User: The target is a NUDIX domain protein from Rhodobacterales: MTFSGAKLALFLGQKIVVILRDDKPDIPYPGHWDLPGGGREQEESPEVCALRETEEEIGLQLAPSDLVWSRRYSRPRGYVWFFVSHQPAGLVSDIRLGSEGQRWALMDPREYCEHPLAVPHFAEQLSGYLSEARA
The starting minibinder is: QAGEPLTAAQRAALEDFARRTSDPELRALIEQVLAGEISADEMIDKLEEQREASKGQGEPHRRAERNLRSMEEIVFGMA

Computed backbone of the complex, before any changes:
């Protein structure tokens, strides 16, 4: 079964890294808060996809063993993957914003889930993780 | 999500996209979906046909690919 993309909820301490999407025409969710991640390239695994996109977008190099939770979601043309990683808060000093997106921020995960400018799909998926983590 | 109604968030995203897009054919498709004249899946199928039909045509093909990807992000929640 193929997959088309992967996203990462990256916790640095108790907050997640979010990326402000460009505010331009002809892209979906302009000016919304997004998570690291993106579309599949070549024959990479979902884990490699999420990690490659994270390095490209915010400059952080993580390993597959750093991904501690995952879910896949069925779509008409395959799956999308949602990963979670928990890293030390100090890693924030290593962030380097890539060429896409306007800026990055650290956001409380509950705030993201309720934020009017969060990308709705990822707010829902993060809410699922937070509910499972408390159970 | 074949056949499922648009969520409020998806509807809002399609409305915003249609308002801002520079592509009148894409705008017309989105408006048909919003009016209930075609389904979101039918729109995706038409965009896929346009991508295939434009293969090898340079900028028209790149535009067709962008349109398809953008609508898949809204409709299917893709990255």
């Amino acid at each position: 079964m193929t997959f088309s993309g992967a996203k990462l909820a990256l916790f640095l301490g108790q907050k997640i890294v979010v990326i402000l999407r460009d505010d331009k025409p002809d892209i979906p969710y302009p000016g919304h808060w997004d998570l690291p991640g993106g579309g599949r390239e070549q024959e990479e695994s979902p884990e490699v996809c999420a990690l490659r996109e994270t390095e490209e977008e915010i400059g952080l190099q993580l390993a597959p063993s750093d991904l501690v939770w995952s879910r896949r979601y069925s779509r008409p043309r395959g799956y999308v993957w949602f990963f979670v990683s928990h890293q030390p808060a100090g890693l924030v000093s290593d962030i380097r914003l890539g060429s896409e997106g306007q800026r990055w921020a650290l956001m409380d995960p509950r705030e993201y889930c309720e934020h009017p400018l969060a990308v709705p799909h990822f707010a829902e998926q993060l809410s699922g993780y937070l509910s499972e983590a408390r159970a | 999500q074949a056949g499922e109604p648009l969520t409020a968030a998806q509807r809002a995203a399609l409305e915003d996209f249609a308002r801002r897009t520079s592509d009148p054919e894409l705008r017309a498709l989105i408006e048909q979906v919003l009016a209930g004249e075609i389904s979101a899946d039918e729109m995706i199928d038409k965009l896929e046909e346009q991508r295939e039909a434009s293969k090898g045509q340079g900028e028209p093909h790149r535009r067709a690919e962008r349109n398809l990807r953008s609508m898949e992000e809204i409709v299917f929640g893709m990255a």

Reply: Every structure and binding change discussed here is a computational prediction, unconfirmed by measurement.

User: Would F17R/E48L count as affinity-maturing?

Reply: No, predicted affinity erodes sharply. In the starting design, binder Phe17 on helix 1 packs against target Asp26, Ile27 and Pro28, while binder Glu48 on helix 3 forms a salt bridge with target Arg77. The candidate gives up both ring and acid and has no reliable pose, so neither replacement can be singled out.

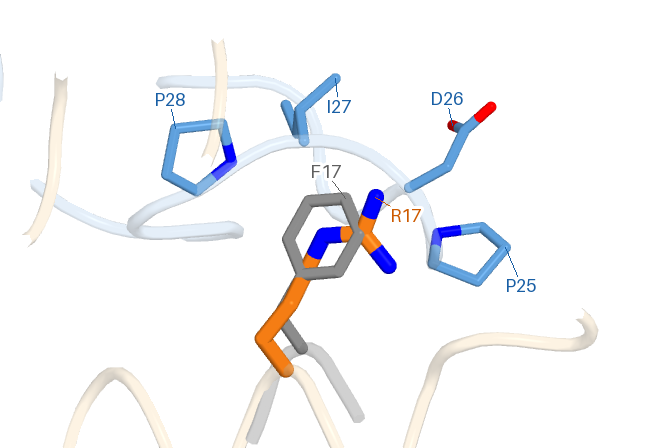
F17R beside target Pro25, Asp26, Ile27 and Pro28, with the old side chain gray, the new one orange and the target blue. Here and below, any dashes link polar atoms that lie close in one sampled model; the discussion ignores those that don't recur across predictions.

User: Does D45L/I74R make this a weaker binder?

Reply: Yes, a much weaker one in the predictions, with no dependable placement. Binder Asp45 pairs with target Arg77, and binder Ile74 on helix 4 rests on target Pro28 and Tyr29. Losing the charge pair or pushing a charge against those rings could each be costly.

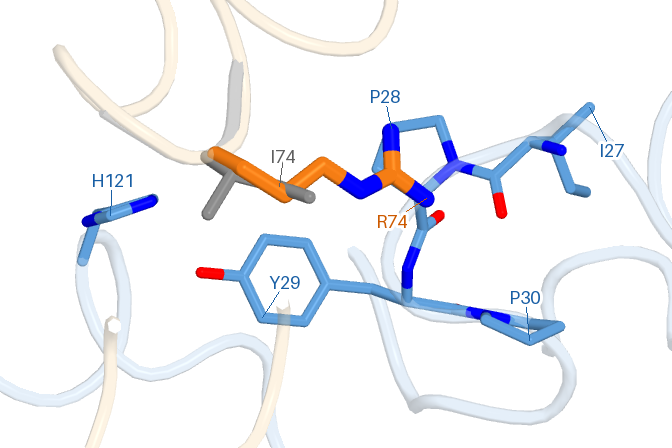
I74R, laid onto the earlier pose, near target Pro28 and Tyr29.

User: Is R20Y worse at binding than the incumbent?

Reply: Yes, it is predicted to be worse. Binder Arg20 forms a salt bridge with target Asp23 and lies against Pro25 and Pro30, whereas tyrosine only grazes Pro25. This acidic loop probably favors a long, positive side chain.

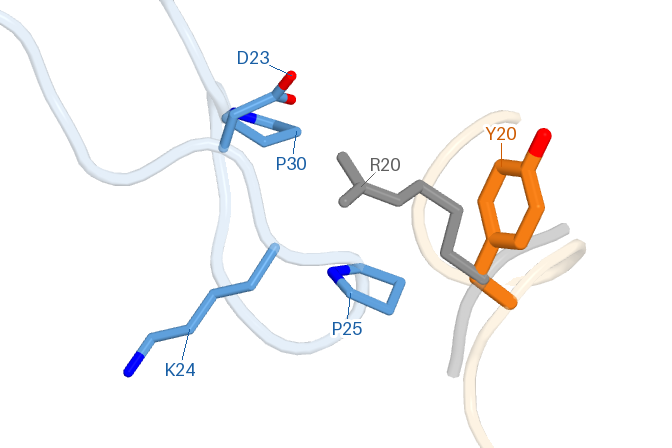
R20Y near target Asp23, Lys24, Pro25 and Pro30.

User: Would F17L mature affinity?

Reply: No, modelled affinity falls. Leucine keeps contact with target Asp26 but loses Ile27 and Pro28, and binder Arg20 trades its salt bridge for hydrogen bonds to the target backbone. Hydrophobicity alone seems unable to replace the broad phenyl ring.

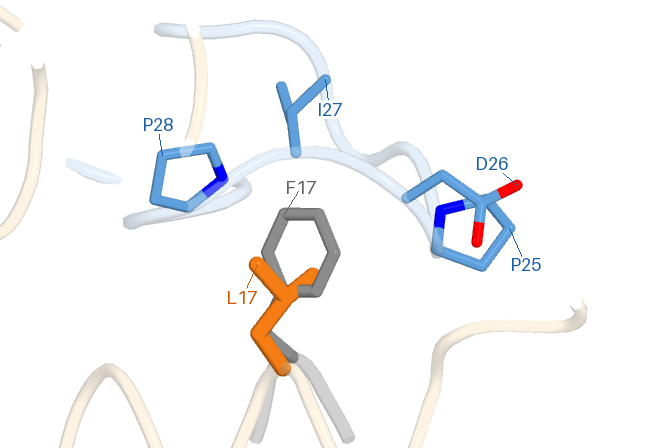
F17L beside target Asp26, Ile27 and Pro28.

User: Could you tell me whether A79V weakens binding?

Reply: It is predicted to strengthen it, and becomes the incumbent. The binder's C-terminal Ala79 sits against target Gly5, Lys7 and Gly38. Valine keeps these and also reaches target Val80 and Phe122, suggesting that its branched side chain fills hydrophobic space alanine leaves empty.

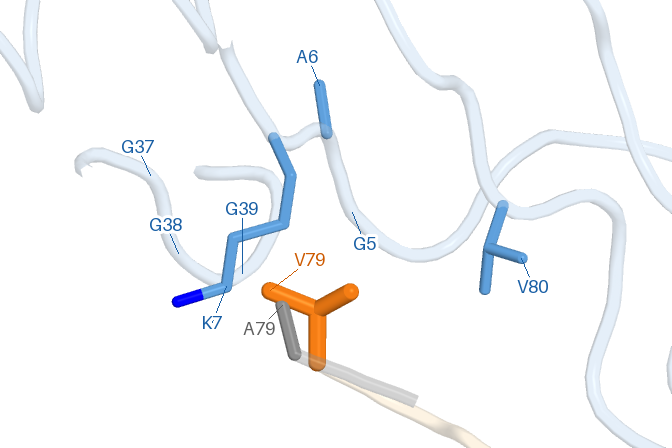
A79V among target Gly5, Lys7, Gly38 and Val80.

User: Does E48D/G77V bind worse than the incumbent?

Reply: Yes, far worse by prediction. Binder Asp48 preserves the salt bridge to target Arg77. Binder Gly77, in the tail, hardly touches the target, and valine there gains a backbone hydrogen bond with target Ser74. However, binder Thr21 and Ser22 lose hydrogen bonds to target Asp26, and binder Arg20 loses its salt bridge. A stiffer tail or shorter acid may shift the whole binder.

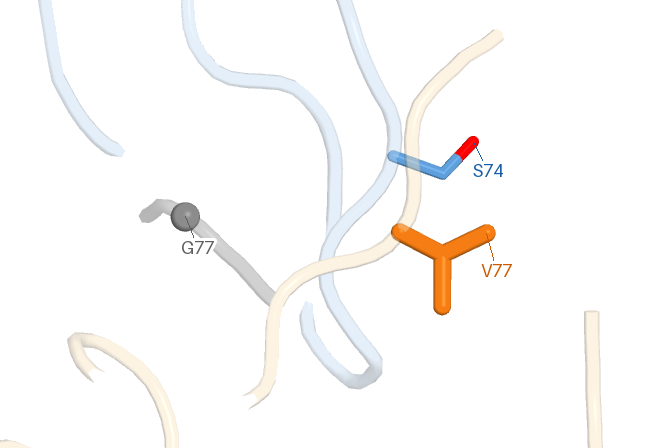
G77V near target Ser74, with the old binder laid onto the new pose.

User: Is V75N an affinity-maturing replacement?

Reply: No, computed affinity drops steeply. Binder Val75 on helix 4 has no lasting target contact, and asparagine merely brushes target His121. Yet binder Thr21 and Ser22 again let go of target Asp26. Local contacts don't explain this; valine may support the binder's own fold.

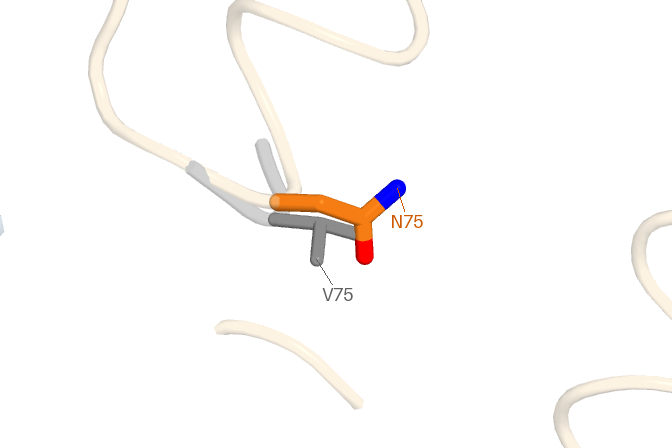
V75N, with no target residue close enough to draw.

User: I wonder whether F17E gives a weaker binder.

Reply: Yes, far weaker as modelled, with no trustworthy pose. Glutamate removes the ring lying on target Ile27 and Pro28 and would bring negative charge beside target Asp26, probably compounding the loss.

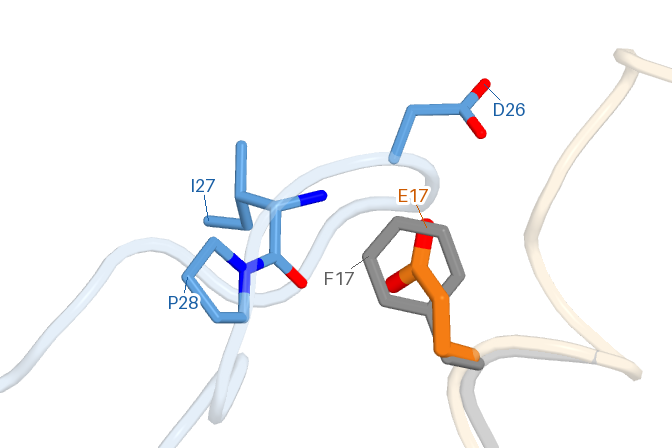
F17E, laid onto the earlier pose, beside target Asp26, Ile27 and Pro28.

User: Is F17W/V79M worse than the incumbent?

Reply: Yes, it is predicted to be much worse, and its placement is uncertain. Tryptophan may crowd target Asp26 through Pro28, or methionine may be too long for valine's niche by target Gly5 and Phe122. The pair leaves open which matters.

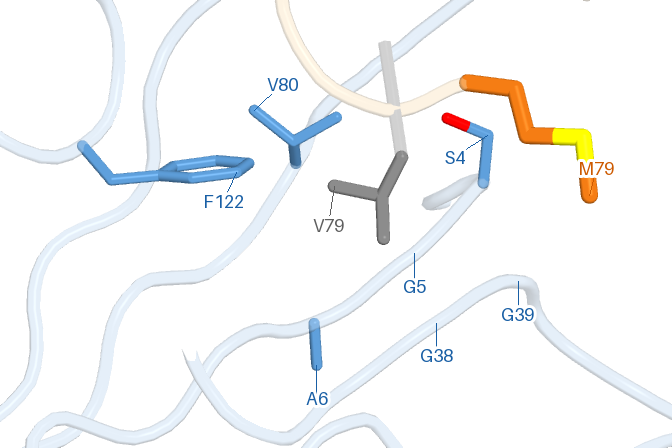
V79M near target Gly5, Gly38, Val80 and Phe122.

User: Would A9E/S70K mature affinity?

Reply: No, expected affinity erodes. Binder Glu9 touches target Pro120 as alanine does. Binder Lys70, on helix 4, keeps serine's contact with target Pro28 and adds a hydrogen bond to the Asp26 backbone. But binder Phe17 slips off Pro28, and binder Arg51 and Arg69 approach the like-charged target Arg77, which may outweigh that gain.

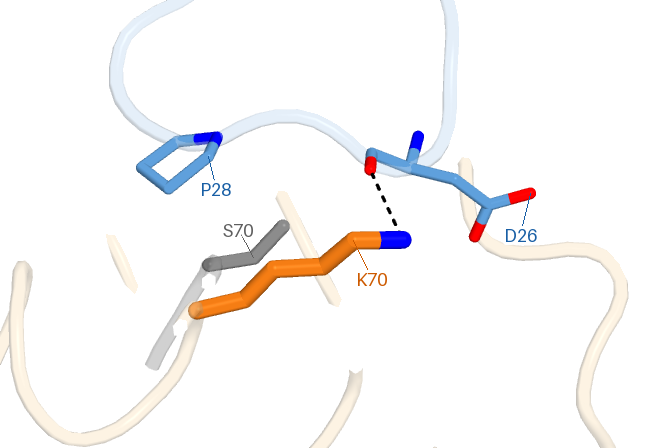
S70K beside target Asp26 and Pro28.

User: Does E48Y/M78I weaken the binder?

Reply: Yes, greatly, according to the predictions. Binder Tyr48 still leans on target Arg77 but cannot form a salt bridge, although binder Asp45 picks one up. In the tail, binder Met78 spans target Arg75, Arg77 and Val80, while isoleucine reaches only Val80. The hydrogen bonds from binder Thr21 and Ser22 to target Asp26 also vanish. Either replacement could be responsible.

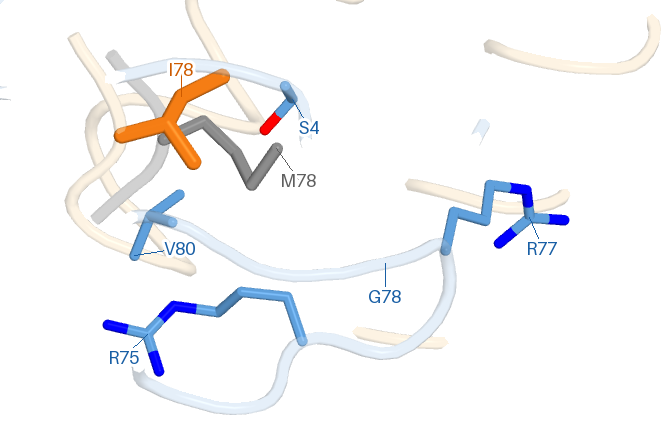
M78I near target Arg75, Arg77 and Val80.

User: Is F17K a worse binder than the incumbent?

Reply: Yes, far worse in the modelling, which finds no convincing pose. Lysine could in principle pair with target Asp26, but both charges fare badly here. Covering target Ile27 and Pro28 with a flat, nonpolar surface appears to matter more.

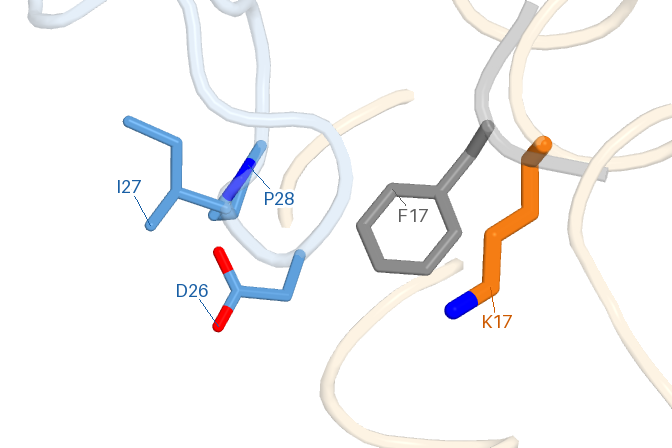
F17K beside target Asp26, Ile27 and Pro28.

User: Would you consider A2P/E25V affinity-maturing?

Reply: Yes, predicted affinity improves, making this the incumbent. Near the binder's N-terminus, Ala2 has no steady contact, while proline packs against target Pro76. Binder position 25, on helix 2, stays off the target either way. The proline contact is a plausible explanation, though an indirect effect of valine remains possible.

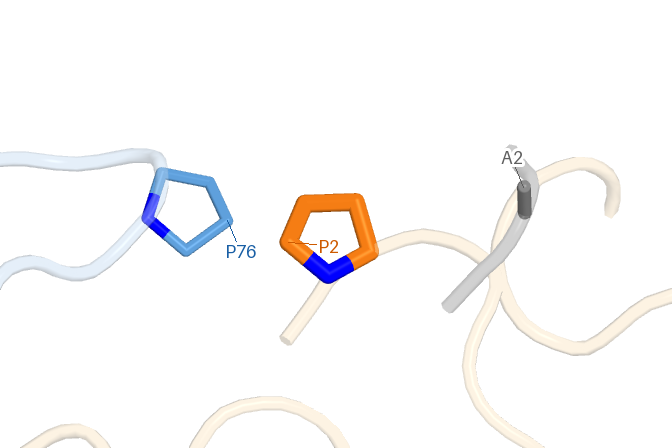
A2P beside target Pro76, with the old binder laid onto the new pose.

User: Might S70A make it a weaker binder?

Reply: Yes, it is computed to be much weaker. Alanine touches target Pro28 just as serine does, so the local contact doesn't explain it. Elsewhere, binder Thr21 loses its hydrogen bond to target Asp26, and binder Arg20 swaps its salt bridge with target Asp23 for backbone hydrogen bonds.

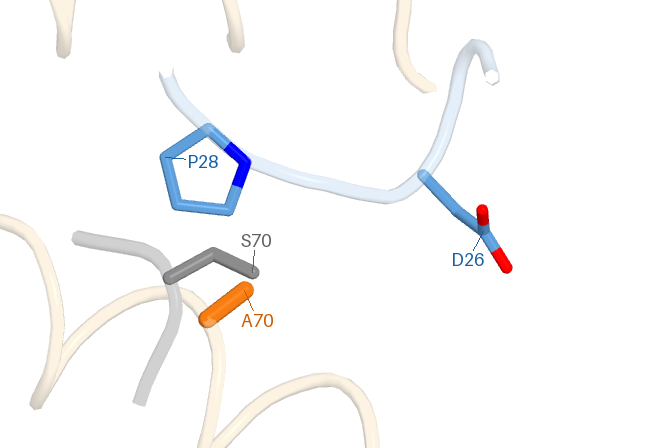
S70A beside target Asp26 and Pro28.

User: Is D16L/S70A worse than the incumbent?

Reply: No, it is predicted to be better, and both replacements carry forward. On helix 1, binder Asp16 only skims target Pro30, whereas leucine packs against it, a natural nonpolar match. Binder Ala70 stays on target Pro28, and binder Glu73 gains contact with target Tyr29. Since S70A alone fares badly, D16L appears to make the difference, though it is untested by itself.

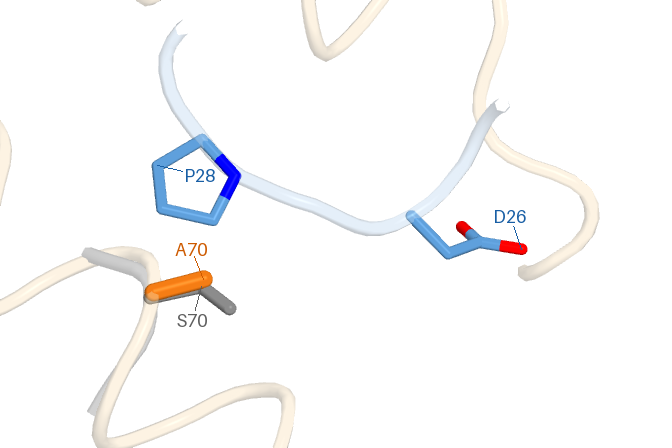
S70A, in the D16L/S70A candidate, beside target Asp26 and Pro28.

User: Would P60A mature affinity?

Reply: No, predicted affinity stays about flat, and the incumbent stands. Neither proline nor alanine at this position on binder helix 4 has steady contact with the target.

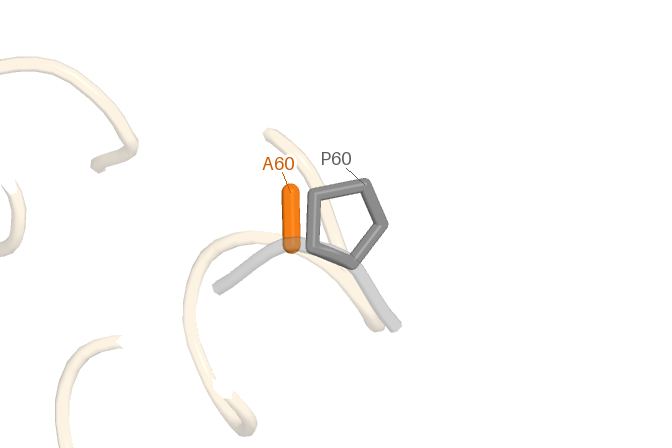
P60A, with no target residue near enough to show.

User: Which design comes out best, and what does this target want?

Reply: The best carries A2P/D16L/E25V/S70A/A79V and is predicted to bind far better than the start, with a confidently modelled interface: QPGEPLTAAQRAALELFARRTSDPVLRALIEQVLAGEISADEMIDKLEEQREASKGQGEPHRRAERNLRAMEEIVFGMV

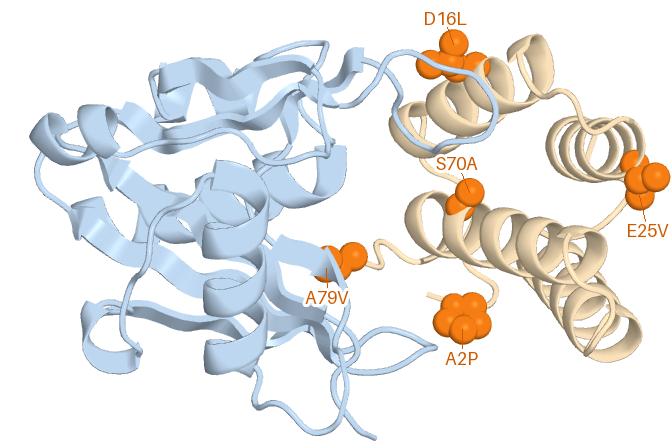
The final complex, with the target pale blue, the binder pale orange and side chains changed from the start as orange spheres.

The predictions favor nonpolar cover over the target's loop from Asp26 to Pro30, supplied by binder Phe17, Leu16 and Ile74. Polar partners border that patch: binder Arg20 pairs with target Asp23, and binder Thr21 and Ser22 hydrogen-bond to target Asp26. The target's arginines are met by acids, with binder Glu48 and Glu72 at Arg77 and binder Glu73 at Arg21.

At the binder's ends, the favored design places Val79 against target Val80 and Phe122, the long Met78 across target Arg75, Arg77 and Val80, and Pro2 on target Pro76.

The predictions argue against charge or a smaller side chain at binder position 17, tyrosine at 20, asparagine at 75, and Ala70 without Leu16. They also caution against removing acids facing target Arg77 or enlarging binder Gly77 or Val79, though that evidence comes only from paired replacements.